The site on this antitoxin, part of a Dermacoccaceae toxin-antitoxin system, poses a problem of mixed chemistry. Acidic side chains, basic side chains and tyrosine rings share a largely helical surface, and a binder that covers them must compensate for the water it displaces.

Target sequence: MTDQTGKPNDSEQDAATDAAQNVVDDVTSYEYSGDKDRIEHKLDEGLDQAGVELDSAEKKRVAQDIDALKDDEGAGTPDVERARPKE

Starting minibinder, 78 residues in four helices: MSKEARKALRKLRKMQKSPEIKKLDEEVKRLVKEKGISEKERDKLNKMINIIATNLLYERGLITKEQYEILIKRILAQ

Backbone model:
């Protein structure tokens, strides 16, 4: 249950961030060969299905990082900094 | 979802960069450009490649049976 401030509590924010990270891990694993537009589309689909949101700037950065992994095998999957439940 | 699922997905990503899987991926990219296959057909081909990669991981002893089942279920659920 959200508190009266309208902001998600720590447990809700942690769950949203974990769900978003799961989506990012899936897109990284399954869309390894797609271009940036396809990566962003799959992120949007996955985040929407998971019921979570990322800020536009963070989503663009994550998509760019996923695309960059094609050239850098040593890089890990992108980290999600902050996600929130969708309305 | 689970720590086991995340470990398995990381190993799948590494297998996708192997020469065997890269060859399959290059063939799919050629089909997309030369024959104009639909987005749904491209999705099906990517699923097939990911299943092949998962089978190779299991055959080579790089993942457990539990991890294999996790990966197959997640790939098919996409």
């Amino acid at each position: 249950m959200t508190d009266q401030t309208g902001k998600p509590n720590d447990s809700e924010q942690d769950a949203a961030t974990d769900a978003a990270q799961n989506v990012v891990d899936d897109v990284t694993s399954y869309e390894y060969s797609g271009d940036k537009d396809r990566i962003e589309h799959k992120l949007d689909e996955g985040l929407d299905q998971a019921g979570v949101e990322l800020d536009s700037a963070e989503k663009k950065r994550v998509a760019q990082d996923i695309d960059a992994l094609k050239d850098d095998e040593g890089a890990g999957t992108p980290d999600v900094e902050r996600a929130r439940p969708k309305e | 979802m689970s720590k086991e699922a995340r470990k398995a997905l990381r190993k799948l990503r590494k297998m996708q960069k192997s020469p065997e899987i890269k060859k399959l991926d290059e063939e799919v990219k050629r089909l997309v450009k030369e024959k104009g296959i639909s987005e749904k057909e491209r999705d099906k081909l990517n699923k097939m490649i990911n299943i092949i990669a998962t089978n190779l991981l299991y055959e080579r002893g790089l993942i457990t049976k539990e991890q294999y089942e996790i990966l197959i279920k997640r790939i098919l659920a996409q």

Every structure here is predicted, and every binding outcome is computed from those structures rather than measured. Each step makes one or more replacements in the parent sequence, meaning the best binder so far, and is judged against it.

## Step 1: Arg6Gln/Lys17Glu

The binder bearing Arg6Gln/Lys17Glu is predicted to engage the target less tightly than the parent sequence does. In the parent's first helix, Arg6 forms a salt bridge with target Asp25, and Lys17 lies against target Glu73. The variant cannot be placed reliably. Losing positive charge beside these acids is a plausible cause, though neither replacement is tested alone. Both are dropped.

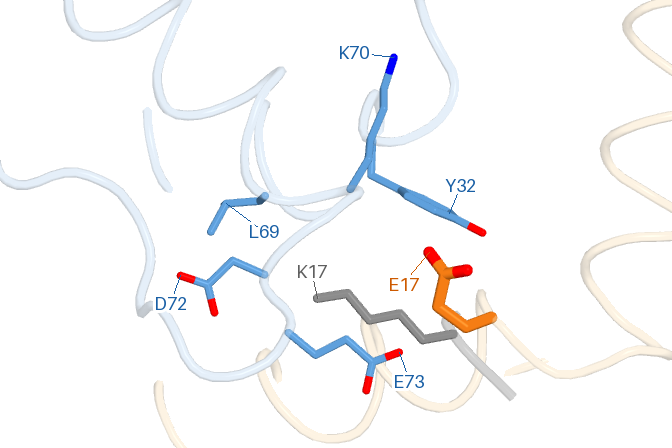
Lys17Glu near target Tyr32, Lys70 and Glu73, with the old side chain gray, the new one orange and target residues blue. In every panel, a dashed line is a polar contact in that particular model; a bond that most other predictions lack is treated as absent in the text.

## Step 2: Arg10Thr/Leu12Val

Arg10Thr/Leu12Val is likely beneficial for binding, according to the prediction. In helix 1, Arg10 has no consistent partner, whereas threonine grazes target Ser29. Valine, like the leucine before it, rests against target Tyr30. Binder Lys17 also gains a hydrogen bond to target Tyr32 and a salt bridge with target Glu73. This step cannot divide the credit, and both replacements are carried forward.

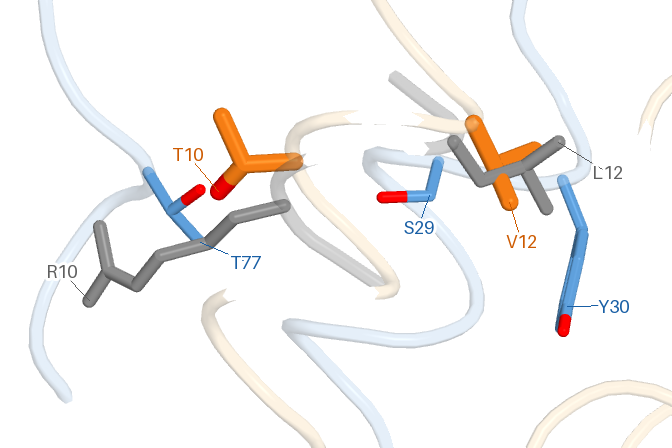
Arg10Thr/Leu12Val with target Ser29, Tyr30 and Thr77.

## Step 3: Glu39Lys

With Glu39Lys applied, predicted binding is greatly reduced. Glu39, in binder helix 3, pairs with target Arg38. Lysine would turn that attraction into repulsion, which probably explains why no dependable complex emerges. Glutamate stays.

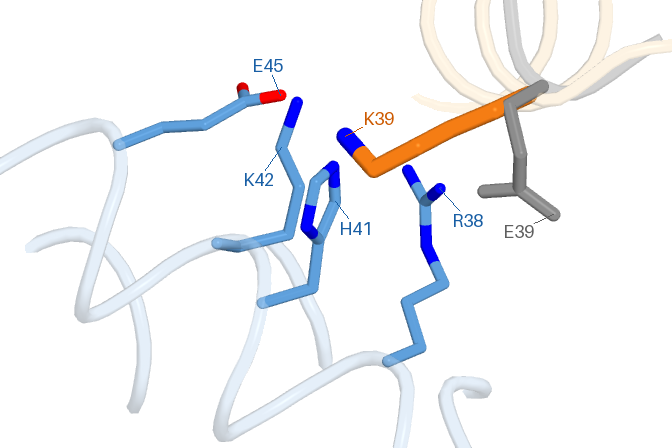
Glu39Lys laid onto the parent's pose, near target Arg38, His41 and Lys42.

## Step 4: Met1Ser

Under Met1Ser, modelled binding is essentially unaffected. The binder's terminal methionine touches target Asn22 and Asp25, and its backbone hydrogen-bonds to that asparagine. Serine makes no lasting contact, but binder Arg13 gains a salt bridge with target Glu73, perhaps offsetting the loss. The parent sequence is unchanged.

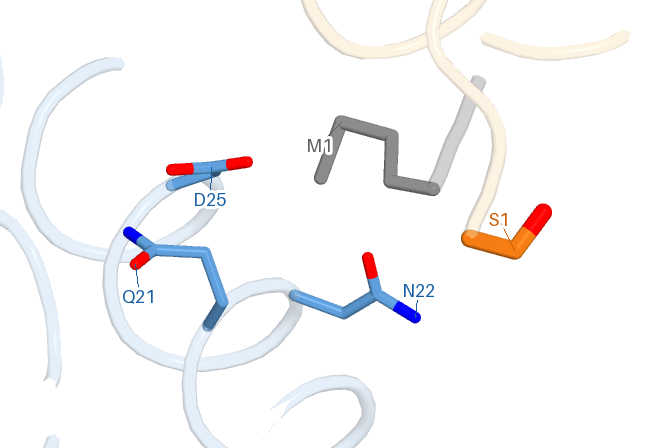
Met1Ser beside target Gln21, Asn22 and Asp25.

## Step 5: Arg6Met/Asp43Pro

The binder bearing Arg6Met/Asp43Pro is expected to hold the target far less tightly than the parent does. Binder Arg6 bridges to target Asp25 and Asp79, while binder Asp43 bridges to target Arg38 and Lys42. The replacements erase both charges, and proline may also distort helix 3. Either could explain the variant's uncertain placement, and neither is kept.

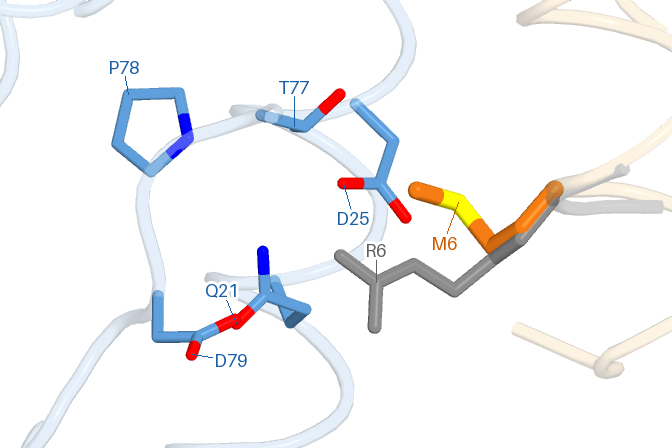
Arg6Met laid onto the parent's pose, near target Gln21, Asp25 and Asp79.

## Step 6: Gln16His

Gln16His is predicted to be beneficial for binding. In helix 1, glutamine hydrogen-bonds to the backbone of target Ser29 and leans on target Tyr32. Histidine retains only the tyrosine contact, suggesting that a ring suits this aromatic neighbour. Elsewhere, binder Arg13 gains a salt bridge with target Glu73, while binder Lys17 leaves the tyrosine. His16 joins the parent sequence.

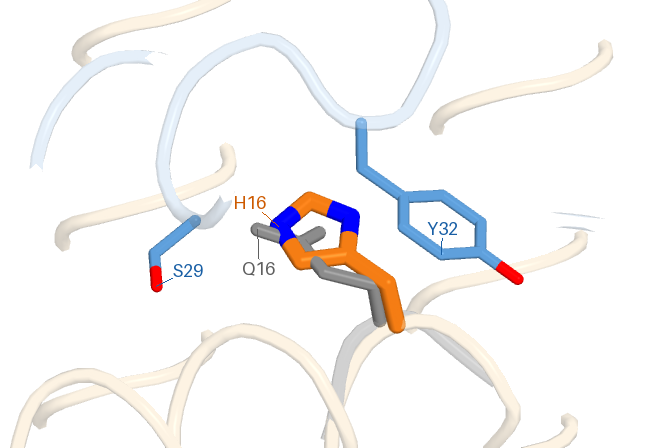
Gln16His with target Ser29 and Tyr32.

## Step 7: Asp25Glu/Glu39Gln

With Asp25Glu/Glu39Gln applied, computed binding falls sharply. Binder position 25, in helix 2, still touches target Ser33, but position 39 trades its salt bridge with target Arg38 for a hydrogen bond. The longer acid, the lost charge or both could be responsible. The pair is discarded.

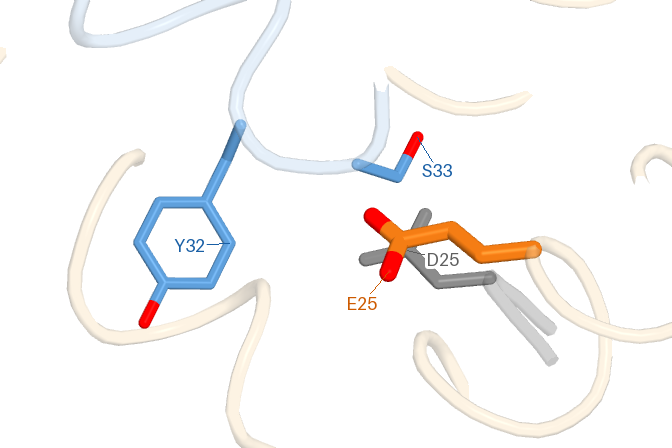
Asp25Glu with target Tyr32 and Ser33.

## Step 8: Lys17Arg/Arg74Ala

Under Lys17Arg/Arg74Ala, predicted binding is much worse. Binder Lys17 pairs with target Glu73, while Arg74, in binder helix 4, pairs with target Asp26 and lies against target Tyr30. The variant has no trustworthy bound arrangement. Arginine preserves the charge at position 17, making alanine the likelier culprit, although its effect is not isolated. The parent stands.

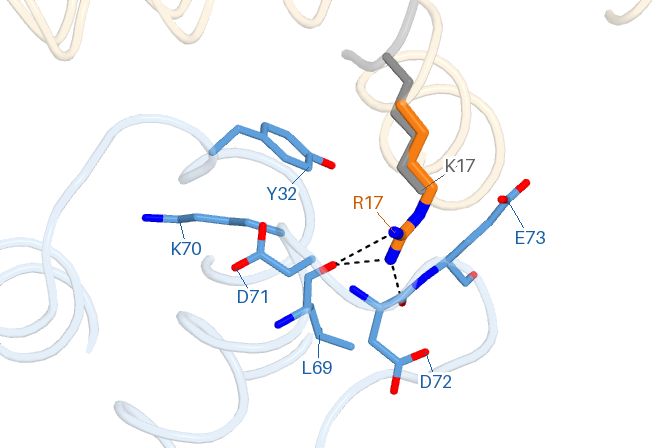
Lys17Arg near target Tyr32, Leu69 and Glu73.

## Step 9: Arg42Leu

Arg42Leu is modelled as detrimental to binding, relative to the parent sequence. Arg42, in binder helix 3, sits against target Arg38 despite their like charges. Leucine keeps the contact without the repulsion, so local chemistry does not readily explain the result. Farther away, binder Arg13 loses its contacts with target Leu69 and Glu73. Arginine is retained.

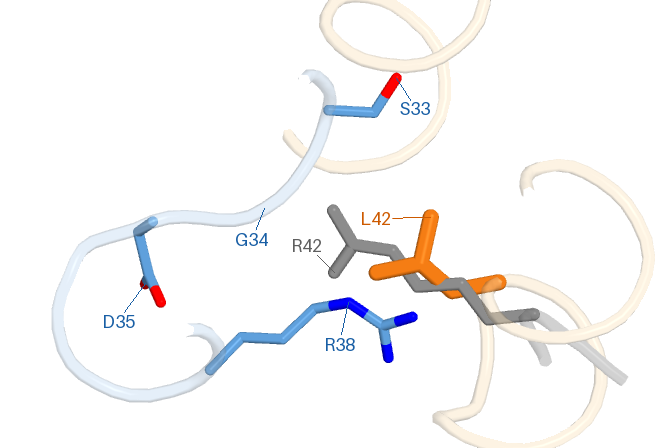
Arg42Leu near target Ser33, Gly34, Asp35 and Arg38.

## Step 10: Leu9His

The binder bearing Leu9His is predicted to engage the target far less tightly. Leu9, in helix 1, nestles among target Asp25, Ser29 and Tyr30. Histidine gains a hydrogen bond to the tyrosine but loses the aspartate contact and the backbone hydrogen bond to the serine. A polar ring presumably fits this space poorly, and leucine stays.

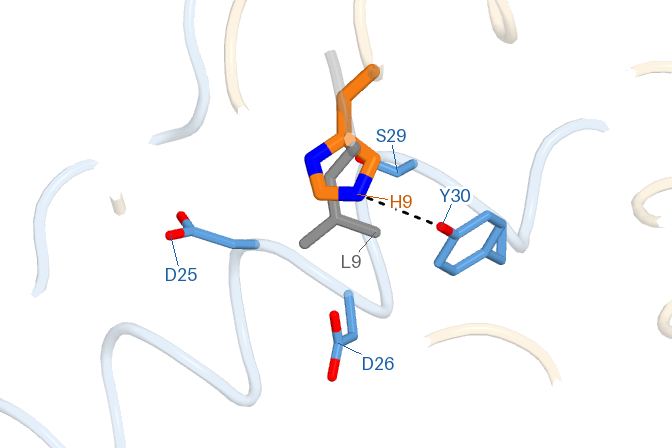
Leu9His among target Asp25, Asp26, Ser29 and Tyr30.

## Step 11: Val12Leu

With Val12Leu applied, expected binding is reduced. Both side chains reach target Tyr30, but with leucine restored, binder Leu71 and Arg74 lose their contacts with that residue. The extra bulk may disturb how helix 4 meets the tyrosine. This reversal supports a contribution from valine itself, which remains.

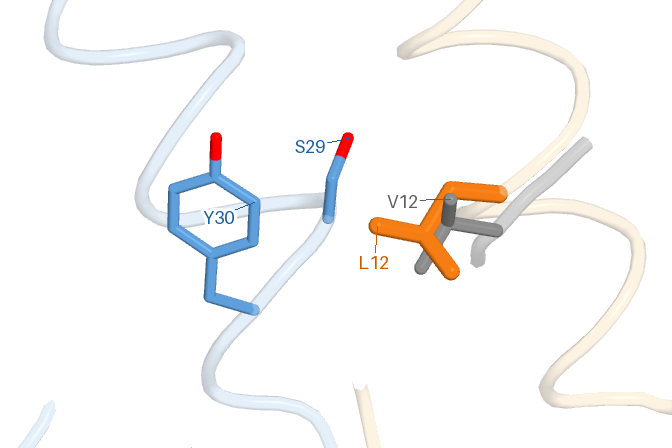
Val12Leu beside target Ser29 and Tyr30.

## Step 12: Glu39Tyr

Under Glu39Tyr, computed binding is far worse. Tyrosine lies against target Arg38 and His41 but cannot reproduce glutamate's salt bridge with the arginine. Together with Glu39Lys, this suggests that the position needs negative charge more than added contact surface. The replacement is dropped.

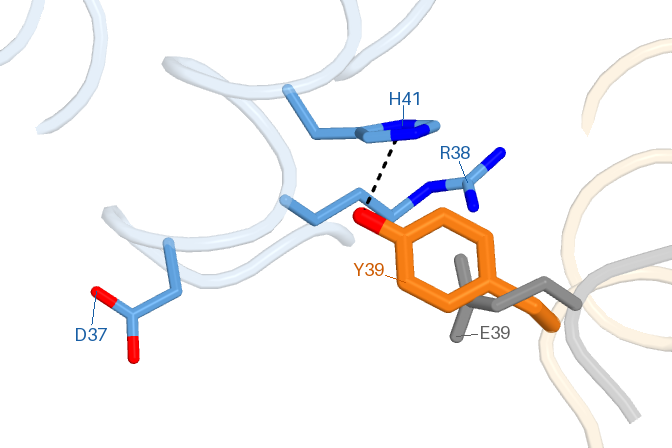
Glu39Tyr with target Asp37, Arg38 and His41.

## Step 13: Met1Ser

The binder bearing Met1Ser, now alongside His16, is predicted to engage the target more tightly than the parent does. Methionine's contacts with target Asn22 and Asp25 give way to glancing ones with those residues and target Asp18, which hardly explains the gain. Since this replacement is neutral in step 4, its effect may depend on the surrounding sequence. Ser1 is carried forward.

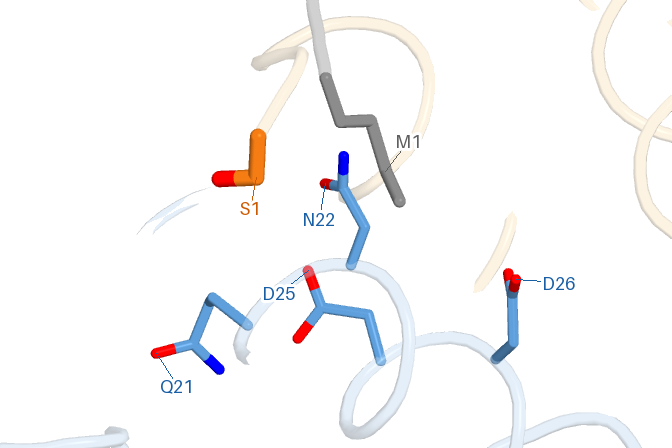
Met1Ser near target Asn22, Asp25 and Asp26.

## Step 14: Asn46Lys

Asn46Lys is expected to be strongly detrimental to binding. Asn46, in binder helix 3, hydrogen-bonds to target Glu31. Lysine might seem a natural partner for that acid, yet the variant finds no convincing position on the target. Its length, or repulsion from nearby target Arg38, may be the obstacle. Asparagine stays.

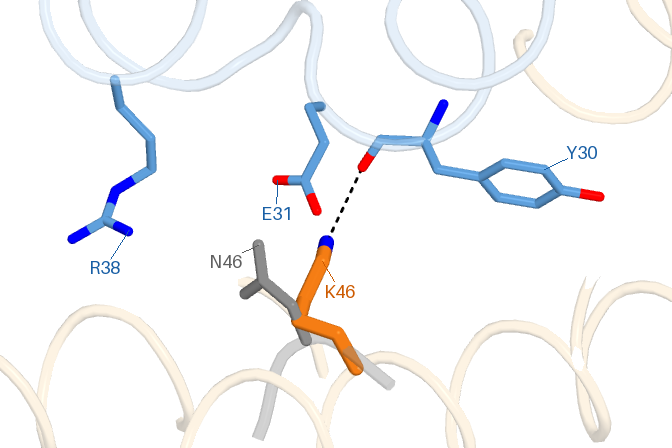
Asn46Lys with target Tyr30, Glu31 and Arg38.

## Step 15: Asp25Glu

With Asp25Glu applied alone, modelled binding is greatly reduced. The side chain's contact shifts from target Ser33 to Tyr32, and binder Lys17 loses its salt bridge with target Glu73. Charge is unchanged, so length is the probable problem. This replacement might also account for step 7, leaving the effect of Glu39Gln unresolved. Aspartate is retained.

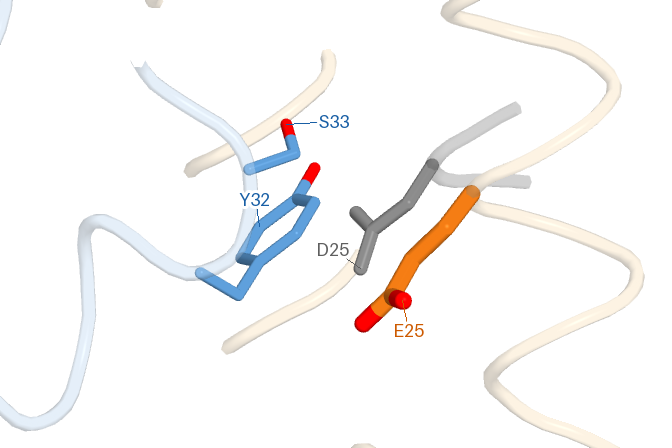
Asp25Glu beside target Tyr32 and Ser33.

## Step 16: His16Pro

Under His16Pro, predicted binding is much worse. Proline removes the histidine ring that meets target Tyr32, and it lacks the backbone amide hydrogen that helps hold helix 1 together. Either loss could explain why the complex is no longer modelled reliably. Histidine stays.

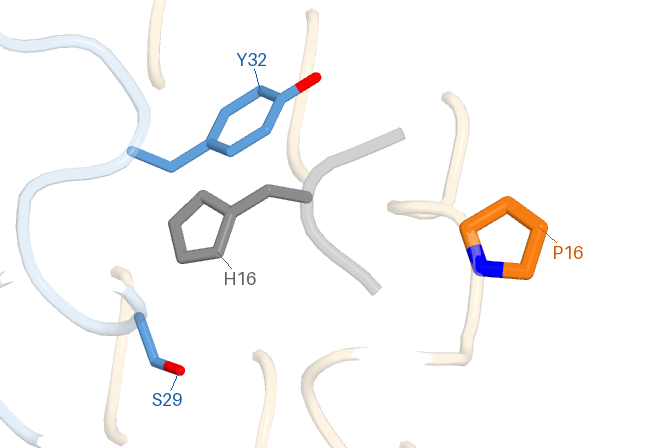
His16Pro laid onto the parent's pose, with target Ser29 and Tyr32.

## Step 17: Lys29Leu

The binder bearing Lys29Leu is predicted to engage the target more tightly than the parent does. Both side chains touch target Ser33 from helix 2, but leucine may do so without the cost of partly burying a charge. Binder Arg13 also exchanges simple contact with target Thr28 for a hydrogen bond to its backbone. Leu29 is kept.

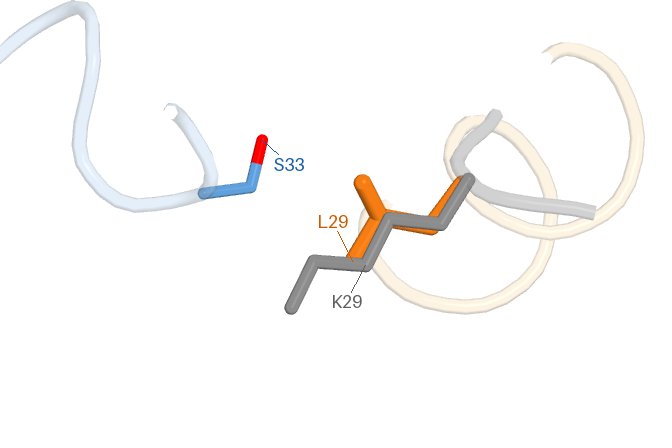
Lys29Leu beside target Ser33.

## What this target wants

The best design carries Met1Ser/Arg10Thr/Leu12Val/Gln16His/Lys29Leu. Its interface is modelled with confidence, and its predicted binding is far better than that of the starting binder.

Final sequence: SSKEARKALTKVRKMHKSPEIKKLDEEVLRLVKEKGISEKERDKLNKMINIIATNLLYERGLITKEQYEILIKRILAQ

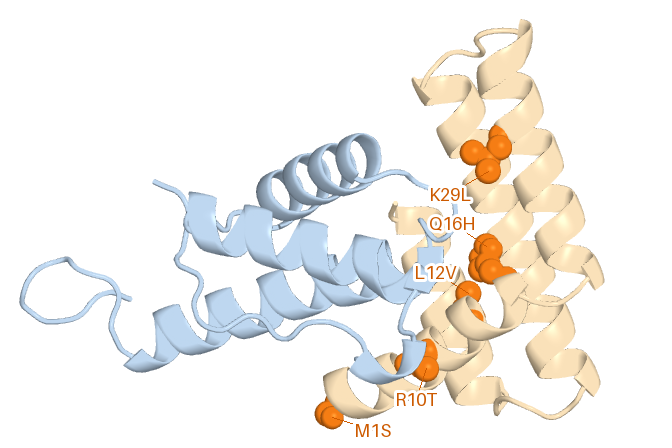
The whole final complex, with the target pale blue, the binder pale orange and side chains that differ from the start as orange spheres.

The predictions favor matching charge patch by patch. Binder Arg6, Arg13, Lys17 and Arg74 meet the target's Asp25, Asp26, Glu73 and Asp79, while binder Glu39 and Asp43 face its Arg38 and Lys42. The evidence is clearest for Glu39, the only one of these replaced alone.

Around the target's Tyr30, Tyr32 and Ser33, they favor careful fit: aliphatic leucine at binder position 9, compact valine at 12, a histidine ring at 16, short aspartate at 25 and nonpolar leucine at 29. They also favor keeping binder Arg42 and Asn46 and, less consistently, serine at position 1.

The changes they disfavor are removing paired charges, putting proline in interface helices, lengthening binder residues 12 or 25, and placing a polar ring at 9. Even an apparent electrostatic improvement, such as leucine at 42 or lysine at 46, can weaken predicted binding.